The target, a metal-sensing transcriptional repressor from Chloroflexota, had this sequence: MRPLPSRRLMKPDQQSEITRRLRCAAGHLNAVSGMAEAGQPCEQVLQQLGAVRGALRAAADRLVAWEVQTSEAIILDGKSSRNRIAQLKRLQSLYTILTQRSNQPNEVIHD

The starting design, a minibinder of 78 residues, had this one: SEEELLAQLERTYHILKRLIAAQYVYYDAVMAYDAAKDNGAGDDVVEARRQAVREAYREFMRIEREFRRSYNEFEANV

Predicted starting complex, target first:
Amino acid sequence: MRPLPSRRLMKPDQQSEITRRLRCAAGHLNAVSGMAEAGQPCEQVLQQLGAVRGALRAAADRLVAWEVQTSEAIILDGKSSRNRIAQLKRLQSLYTILTQRSNQPNEVIHD
Amino acid sequence: SEEELLAQLERTYHILKRLIAAQYVYYDAVMAYDAAKDNGAGDDVVEARRQAVREAYREFMRIEREFRRSYNEFEANV
Repeated sequence: MRPLPSRRLMKPDQQSEITRRLRCAAGHLNAVSGMAEAGQPCEQVLQQLGAVRGALRAAADRLVAWEVQTSEAIILDGKSSRNRIAQLKRLQSLYTILTQRSNQPNEVIHD
Repeated sequence: SEEELLAQLERTYHILKRLIAAQYVYYDAVMAYDAAKDNGAGDDVVEARRQAVREAYREFMRIEREFRRSYNEFEANV
């Protein structure tokens, strides 16, 4: 009988910050849903939905940034070349995931 | 050589850190621009915020291309 490996804990403040940002975005999305139910003009609903997408992107950015920051010891001071290489590949993969989902860098410029 | 590969790895990691910082600058500029519009700031302020967004976006894209090139070179030698 073994404890589940999934009980590997992140630091509480790290998990708490990410969770807080996600909860905030969810609350904003609920508000946008209310605007749609109230029959607000499509343009106004789309503008607010764009803000929610921005908030979700900011949360994802924070998640990836935190992972990059916490990888410093492994990348720069790690004993194993294999682990250093694997970690950089992992960080690149996370960044690719982050950028594939989003047109966010272009959203504001269209004025 | 392993020494050269690890040097490429370290350079690529440092570019990635710069890229993440540039994303924050861009995001902060966008937030400042949106706030200026939402608060009814004067036209000069709104335009200044818009130019900051454009500048931050150009710098972010420059660093992103630098990261992509550096990582591709690193990966080709792994």

The site lay along a helical surface of the target, where nonpolar residues such as V68, I75, L76, I85, L88 and L91 were interspersed with charged ones, including D61, R62, E72 and R84. The binder laid its first helix along this surface, while its second helix met the stretch from I85 to Q92. Both helices also reached the target's C-terminal tail. The complexes described here were all modeled, so every contact and binding outcome is a prediction rather than a measurement. Each variant was made from the best design so far, called the working design, and compared with it.

The first design combined R54→K and Y57→L on the second helix. Binder R54 had grazed I109 and D111 in the target's tail, and Y57 had rested on P105. In silico, the pair performed on a par with the starting design and was not kept. The lysine lay against D111 and the leucine met I109, apparently exchanging one set of tail contacts for another of similar worth.

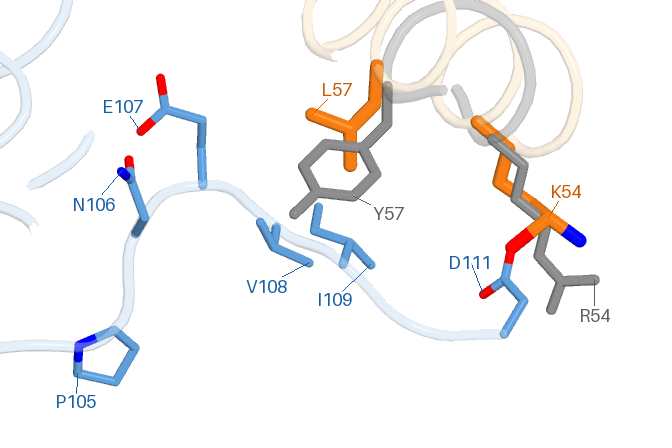
Y57→L and R54→K near target P105, I109 and D111, with old side chains in gray, new ones in orange and target residues in blue. In every panel, a dashed line is a polar contact in that particular model; the text counts only contacts that most of the models share.

L9→K and F60→M came next. On the first helix, L9 had nestled among target R84, I85 and L88, while F60 on the second had touched P105. The variant underperformed severely in silico and was discarded. It could not be placed reliably on the target, so its contacts were unknown. A lysine may have been unwelcome beside the positive R84, but its effect could not be separated from that of the methionine.

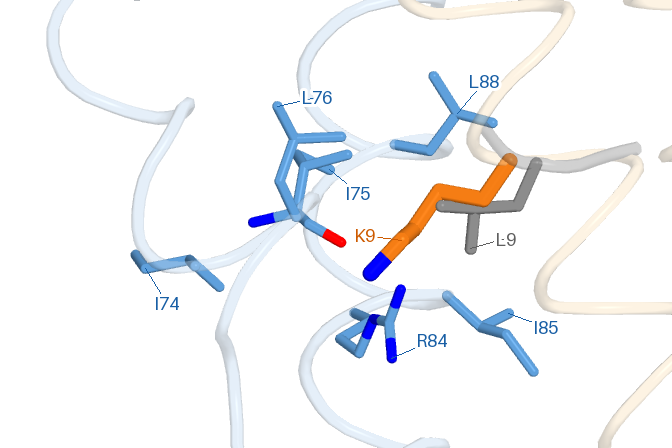
L9→K, laid onto the earlier design's pose, near target R84, I85 and L88.

Y27→H changed a first-helix tyrosine that had made no consistent contact with the target. This design outperformed the start by a wide margin in silico and became the working design. The histidine lay against target R57 and D61 and formed a hydrogen bond to D61. Its compact ring probably presented a donor to the carboxylate at a distance that the longer tyrosine could not manage. The gain came even though binder R50 lost its salt bridge to target D111 and binder Y71 parted from L88.

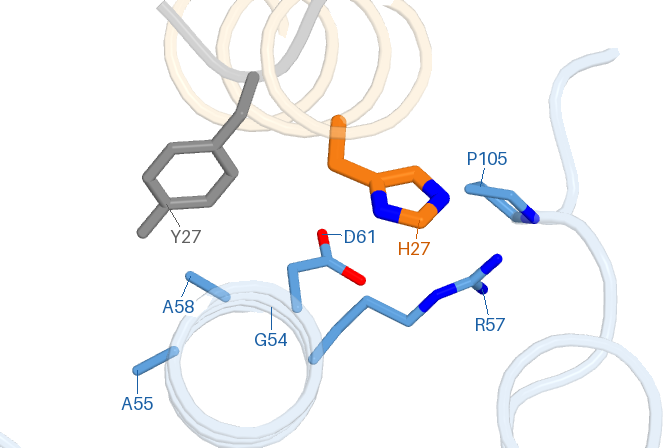
Y27→H beside target R57, A58 and D61.

Y13→K replaced a first-helix residue surrounded by target V68, E72, I75, L76 and L91, with a hydrogen bond to the backbone of V68. In silico the design greatly underperformed, and the tyrosine stayed. No dependable arrangement of the complex emerged. Although a lysine could in principle pair with E72, its slender, charged side chain probably could not replace an aromatic ring in this largely nonpolar pocket.

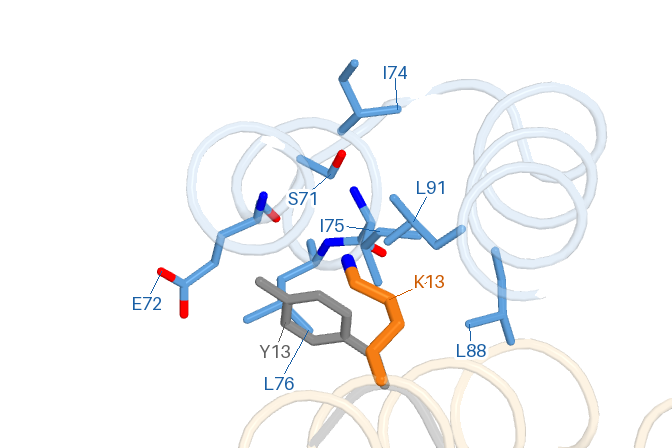
Y13→K, superimposed on the earlier design's pose, among target E72, I75, L76 and L91.

Another design paired Y13→A, in the same pocket, with F60→H, at a position that by then only brushed target Y95. It underperformed the working design heavily in silico and was set aside. Again the binder's position was uncertain. Neither substitution was tested alone, but given the lysine result, loss of the tyrosine's ring and hydrogen bond was the likelier cause.

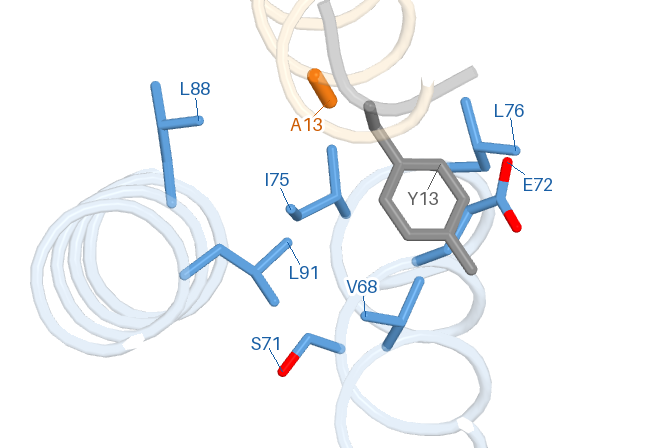
Y13→A among target V68, E72, I75, L76 and L91.

F74→I altered a residue near the end of the second helix, whose ring had leaned on target I85 and L88. The outcome was a large underperformance in silico, so phenylalanine was retained. The modeled complex was too uncertain for new contacts to be read. Since isoleucine is also nonpolar, the result suggested that the reach or flat shape of the ring mattered beyond its hydrophobicity.

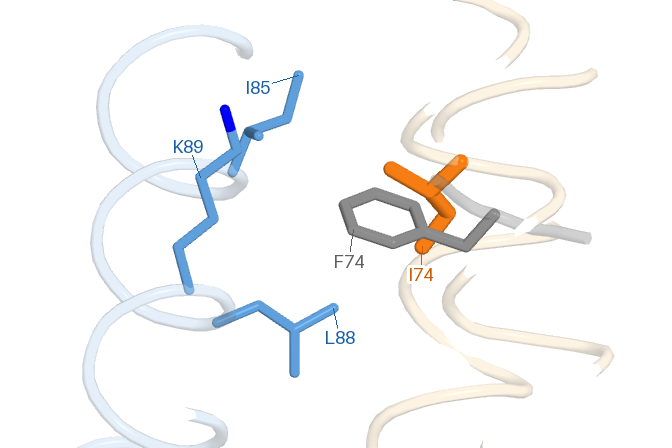
F74→I next to target I85, L88 and K89.

H27→D exchanged the histidine that touched target R57 and hydrogen-bonded to D61. This design underperformed in silico, and H27 remained. The aspartate contacted A58 and D61, bringing two negative charges together where there had been a hydrogen bond, and repulsion was a likely cause of the decline. Binder M31 also lost touch with target G54. New contacts from binder I20 to V68, and from Y24 to R62 and A65, evidently did not compensate.

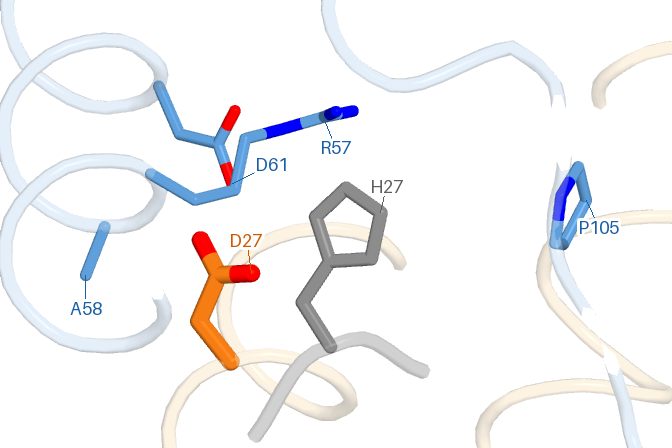
H27→D near target R57, A58 and D61.

One helical turn away, Y24→I replaced a tyrosine that only skimmed target D61 in the working design. The variant outperformed that design in silico and took its place. The isoleucine settled against D61 and R62. Binder D28 gained a salt bridge to target R62, V30 reached P105, and R50 formed a hydrogen bond to the backbone of D111. The smaller side chain may have fitted the carbon-bearing parts of D61 and R62 better, letting neighboring groups pair up.

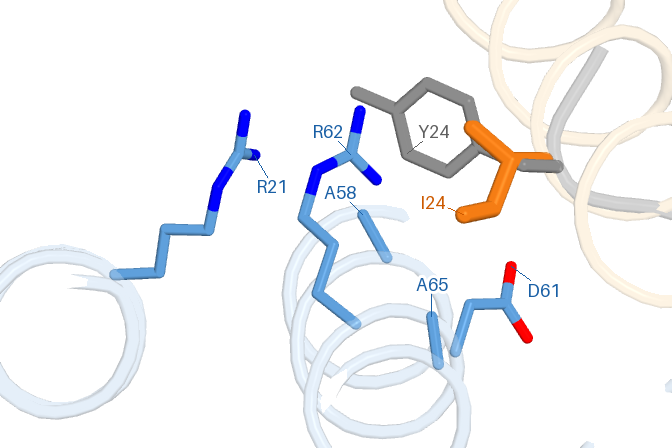
Y24→I beside target D61, R62 and A65.

Q23→L and R54→L were made together. On the first helix, Q23 had hydrogen-bonded to target D61; on the second, R54 had lain against H110 and hydrogen-bonded to its backbone. The combination outperformed the working design in silico, and both substitutions were carried forward. L23 met target L98, whereas L54 found no lasting partner. Binder E64 gained a hydrogen bond to target Y95, and binder Y26 released P105 and H110. The new nonpolar contact with L98 offered a plausible explanation, although neither substitution could be credited alone.

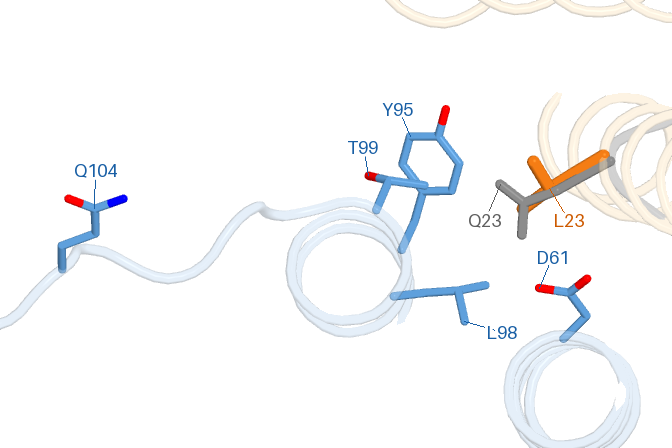
Q23→L among target D61, Y95, L98 and T99.

L5→M changed a residue near the binder's N terminus that rested on target I85. In silico performance was essentially unchanged, and the leucine stayed. Methionine made the same contact, while binder L9 slipped away from target L88. This edge of the interface seemed to accept either nonpolar side chain.

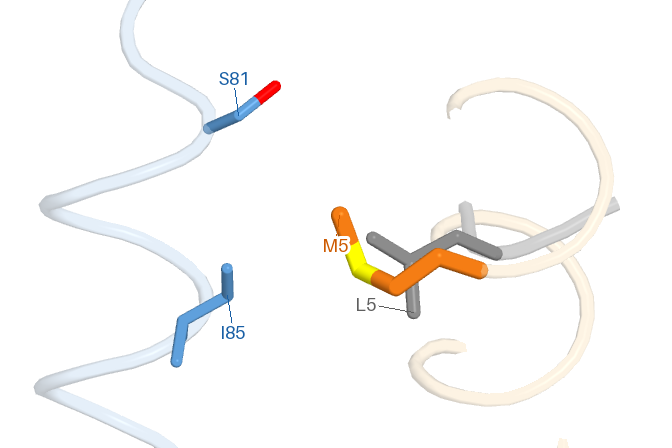
L5→M near target S81 and I85.

I20→A shortened a side chain in the middle of the first helix that had touched target A65 and Y95. The variant ran level with the working design in silico and was not adopted. Alanine reached only A65. Binder L9 lost its contact with target L88 and E64 its hydrogen bond to Y95, but Y13 gained a hydrogen bond to the backbone of E72 and L23 met D61. These adjustments may have offset one another.

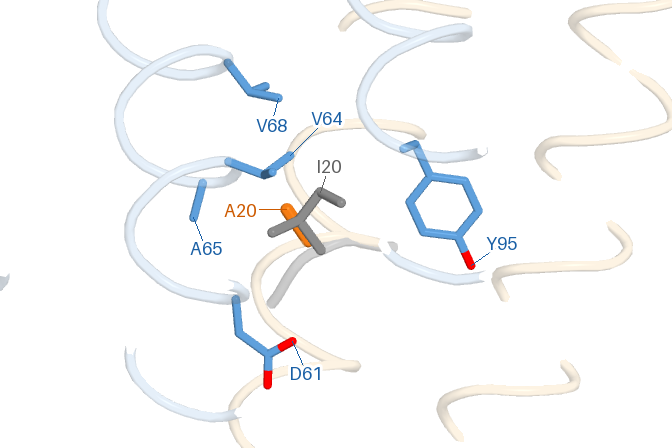
I20→A beside target A65, V68 and Y95.

L9→A trimmed the leucine that sat among target R84, I85 and L88. It neither outperformed nor underperformed in silico, leaving the working design as it was. The alanine made only glancing contact with L88, and binder Y13 lost L76, while binder E2 and L6 settled against target S81 and V78 against K89. Bulk at position 9 thus appeared dispensable, which suggested that the earlier design containing L9→K had suffered from something besides the missing leucine.

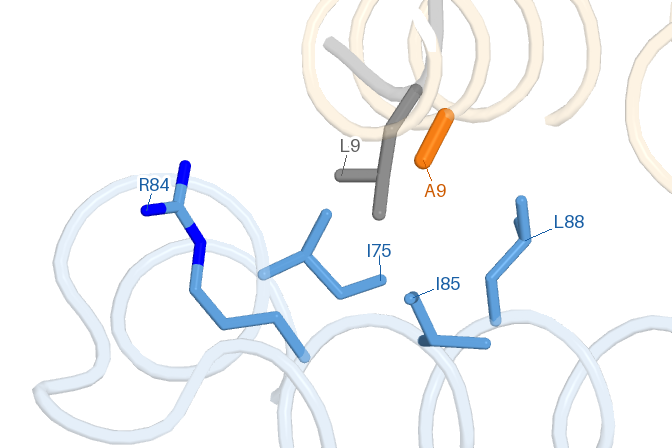
L9→A among target R84, I85 and L88.

L23→I moved the branch point of the side chain that contacted target L98. The two designs were comparable in silico, and L23 was kept. Isoleucine gave up L98 for light contact with D61, Y95 and T99. Close packing against L98 was therefore apparently not essential, a reason for caution in attributing the earlier gain to it.

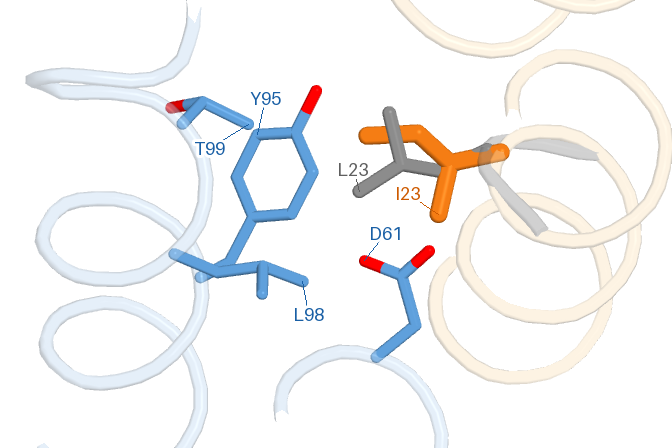
L23→I near target D61, Y95, L98 and T99.

D38→E lengthened an acidic residue at the far end of the first helix, where it touched target Q47. No appreciable difference appeared in silico, and the substitution was dropped. Glutamate still met Q47, and binder Y33 gained a contact with V108 in the target's tail. With charge and partner preserved, the extra methylene probably mattered little.

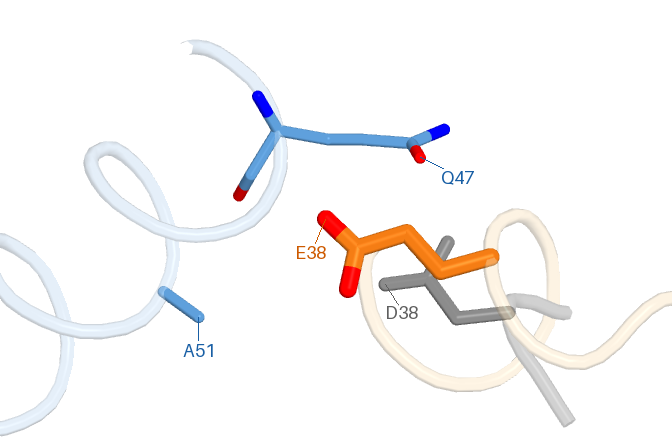
D38→E beside target Q47 and A51.

L5→F and V30→T altered two first-helix positions, one resting on target I85 and the other just reaching R57. The design roughly matched the working design in silico without replacing it. Phenylalanine kept the I85 contact, and threonine remained at the fringe of R57. Binder V78 gained target K89, while L9 lost L88 and L16 lost V68. Neither the ring nor the hydroxyl found a new partner, which may explain the even result.

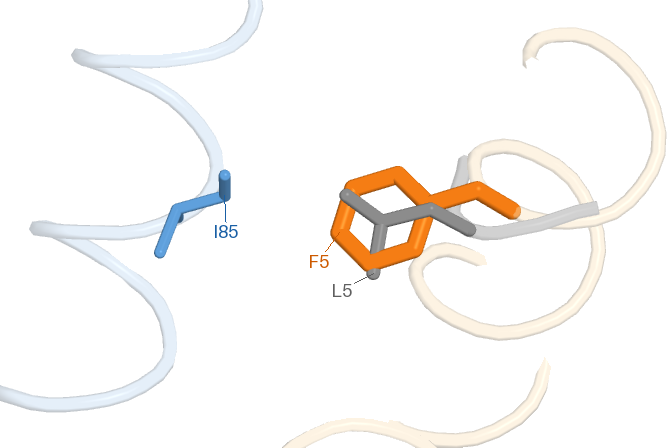
L5→F next to target I85.

K17→A removed a first-helix lysine that formed a salt bridge with target E72. Performance held steady in silico, and the working design kept its lysine. The alanine grazed target V68, from which binder L16 withdrew. Salt bridges exposed to water often contribute little, because pairing costs each charge some hydration, and this may have been such a case.

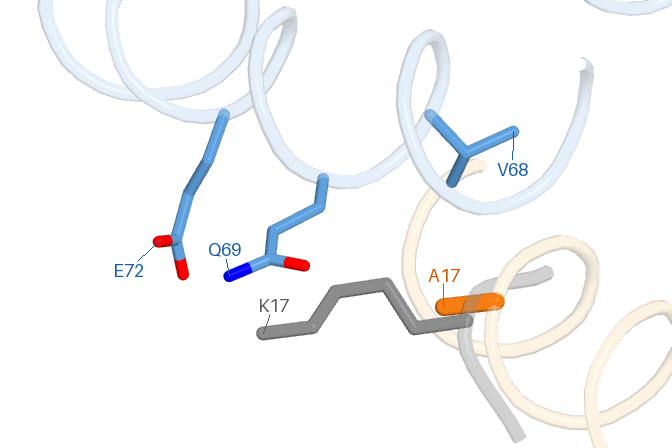
K17→A near target V68, Q69 and E72.

T12→V was combined with L23→I, at first-helix positions that had contacted target L88 and L98, respectively. The in silico outcome was effectively a tie, so neither was carried forward. Valine, similar in shape to threonine, stayed against L88, and isoleucine again brushed D61, Y95 and T99. The threonine's hydroxyl seemed to play little part in recognition.

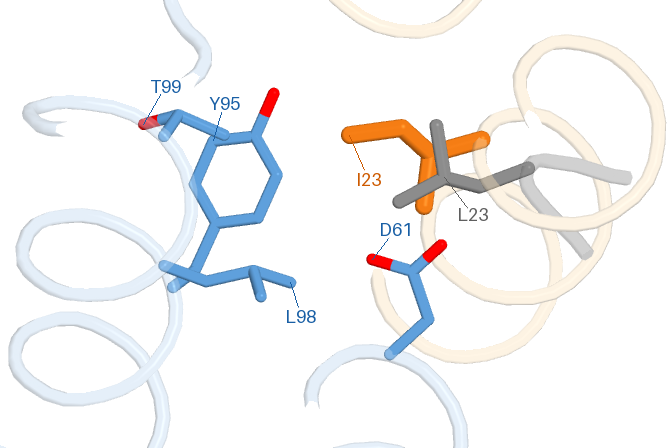
L23→I with target D61, Y95, L98 and T99 around it.

L5→M was then paired with E10→V. Binder L5 had touched target I85, and E10, also on the first helix, had lain against L76 while forming a salt bridge with R84. The variant fared about as well as the working design in silico and was not retained. Methionine kept I85 and valine kept L76, but the salt bridge disappeared, along with binder Y13's contact with L76 and binder E64's hydrogen bond to Y95. Like the ion pair at position 17, this one appeared expendable.

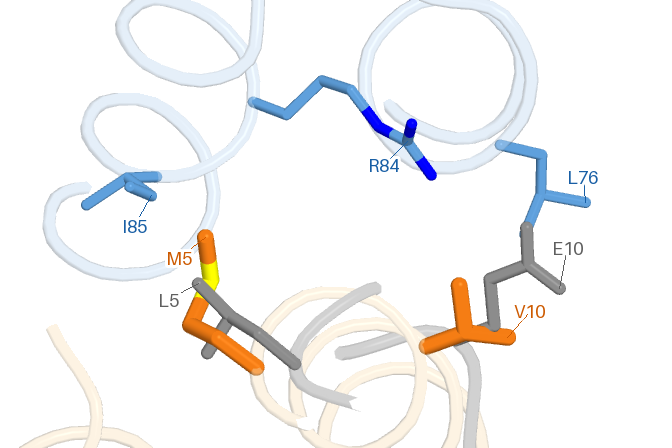
E10→V and L5→M near target L76, R84 and I85.

L9→R and H27→N changed the leucine among target R84, I85 and L88 and the histidine beside R57 and D61. Together they underperformed in silico, and the working design stood. The arginine lay against the like-charged R84 and no longer met I85 or L88. Asparagine preserved the R57 contact and the hydrogen bond to D61, but not the packing against D61. Binder E2 lost its hydrogen bond to target S81, Y13 lost L76 and L16 lost V68, although L23 gained D61 and F74 gained K89. Repulsion from R84 would fit both the lysine and alanine results at position 9, but loss of the histidine ring may also have contributed.

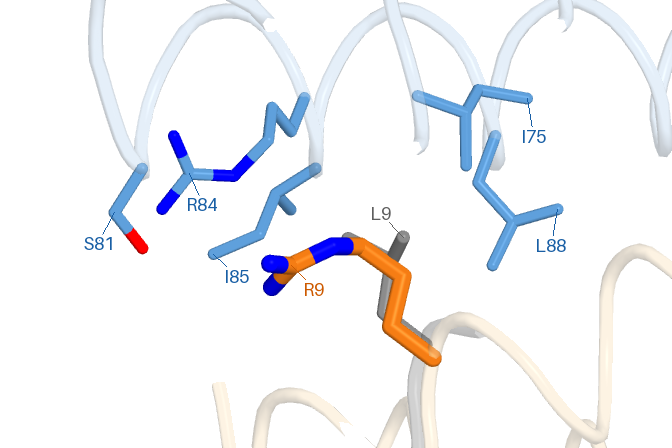
L9→R among target S81, R84, I85 and L88.

The best design overall carried Q23→L, Y24→I, Y27→H and R54→L. It far outperformed the starting design in silico, and its interface was predicted with confidence. Its sequence was: SEEELLAQLERTYHILKRLIAALIVYHDAVMAYDAAKDNGAGDDVVEARRQAVLEAYREFMRIEREFRRSYNEFEANV

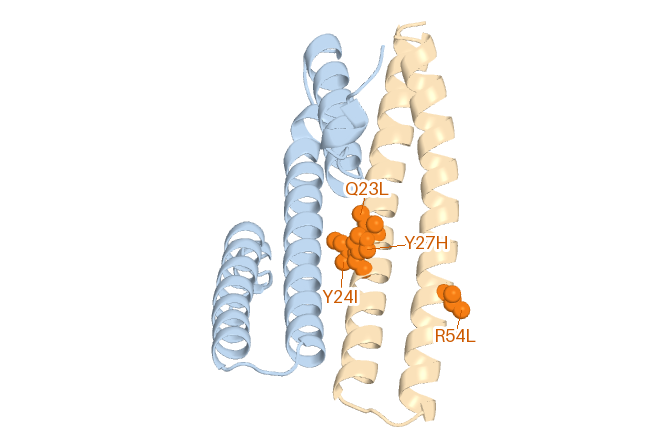
The whole final complex, with the target in pale blue, the binder in pale orange and the side chains that differ from the start as orange spheres.

For this target, the predictions favored a binder with aromatic anchors on the nonpolar surface: a tyrosine at position 13, set among target V68, I75, L76 and L91 and hydrogen-bonded to the backbone, and a phenylalanine at position 74 against I85 and L88. At the target's charged patch of R57, D61 and R62, they favored histidine at binder position 27, able both to pack and to hydrogen-bond, and the compact isoleucine over tyrosine at 24. Leucines at 23 and 54 were favored as a pair, with isoleucine serving about equally at 23.

Predicted binding was little affected by the nonpolar replacements tried at binder positions 5, 12 and 20, by alanine at 9, or by removal of the salt bridge at either 10 or 17. The changes to avoid, as modeled, were loss of either aromatic anchor, a negative charge at 27 beside target D61 and, less certainly, a positive charge at 9 beside target R84.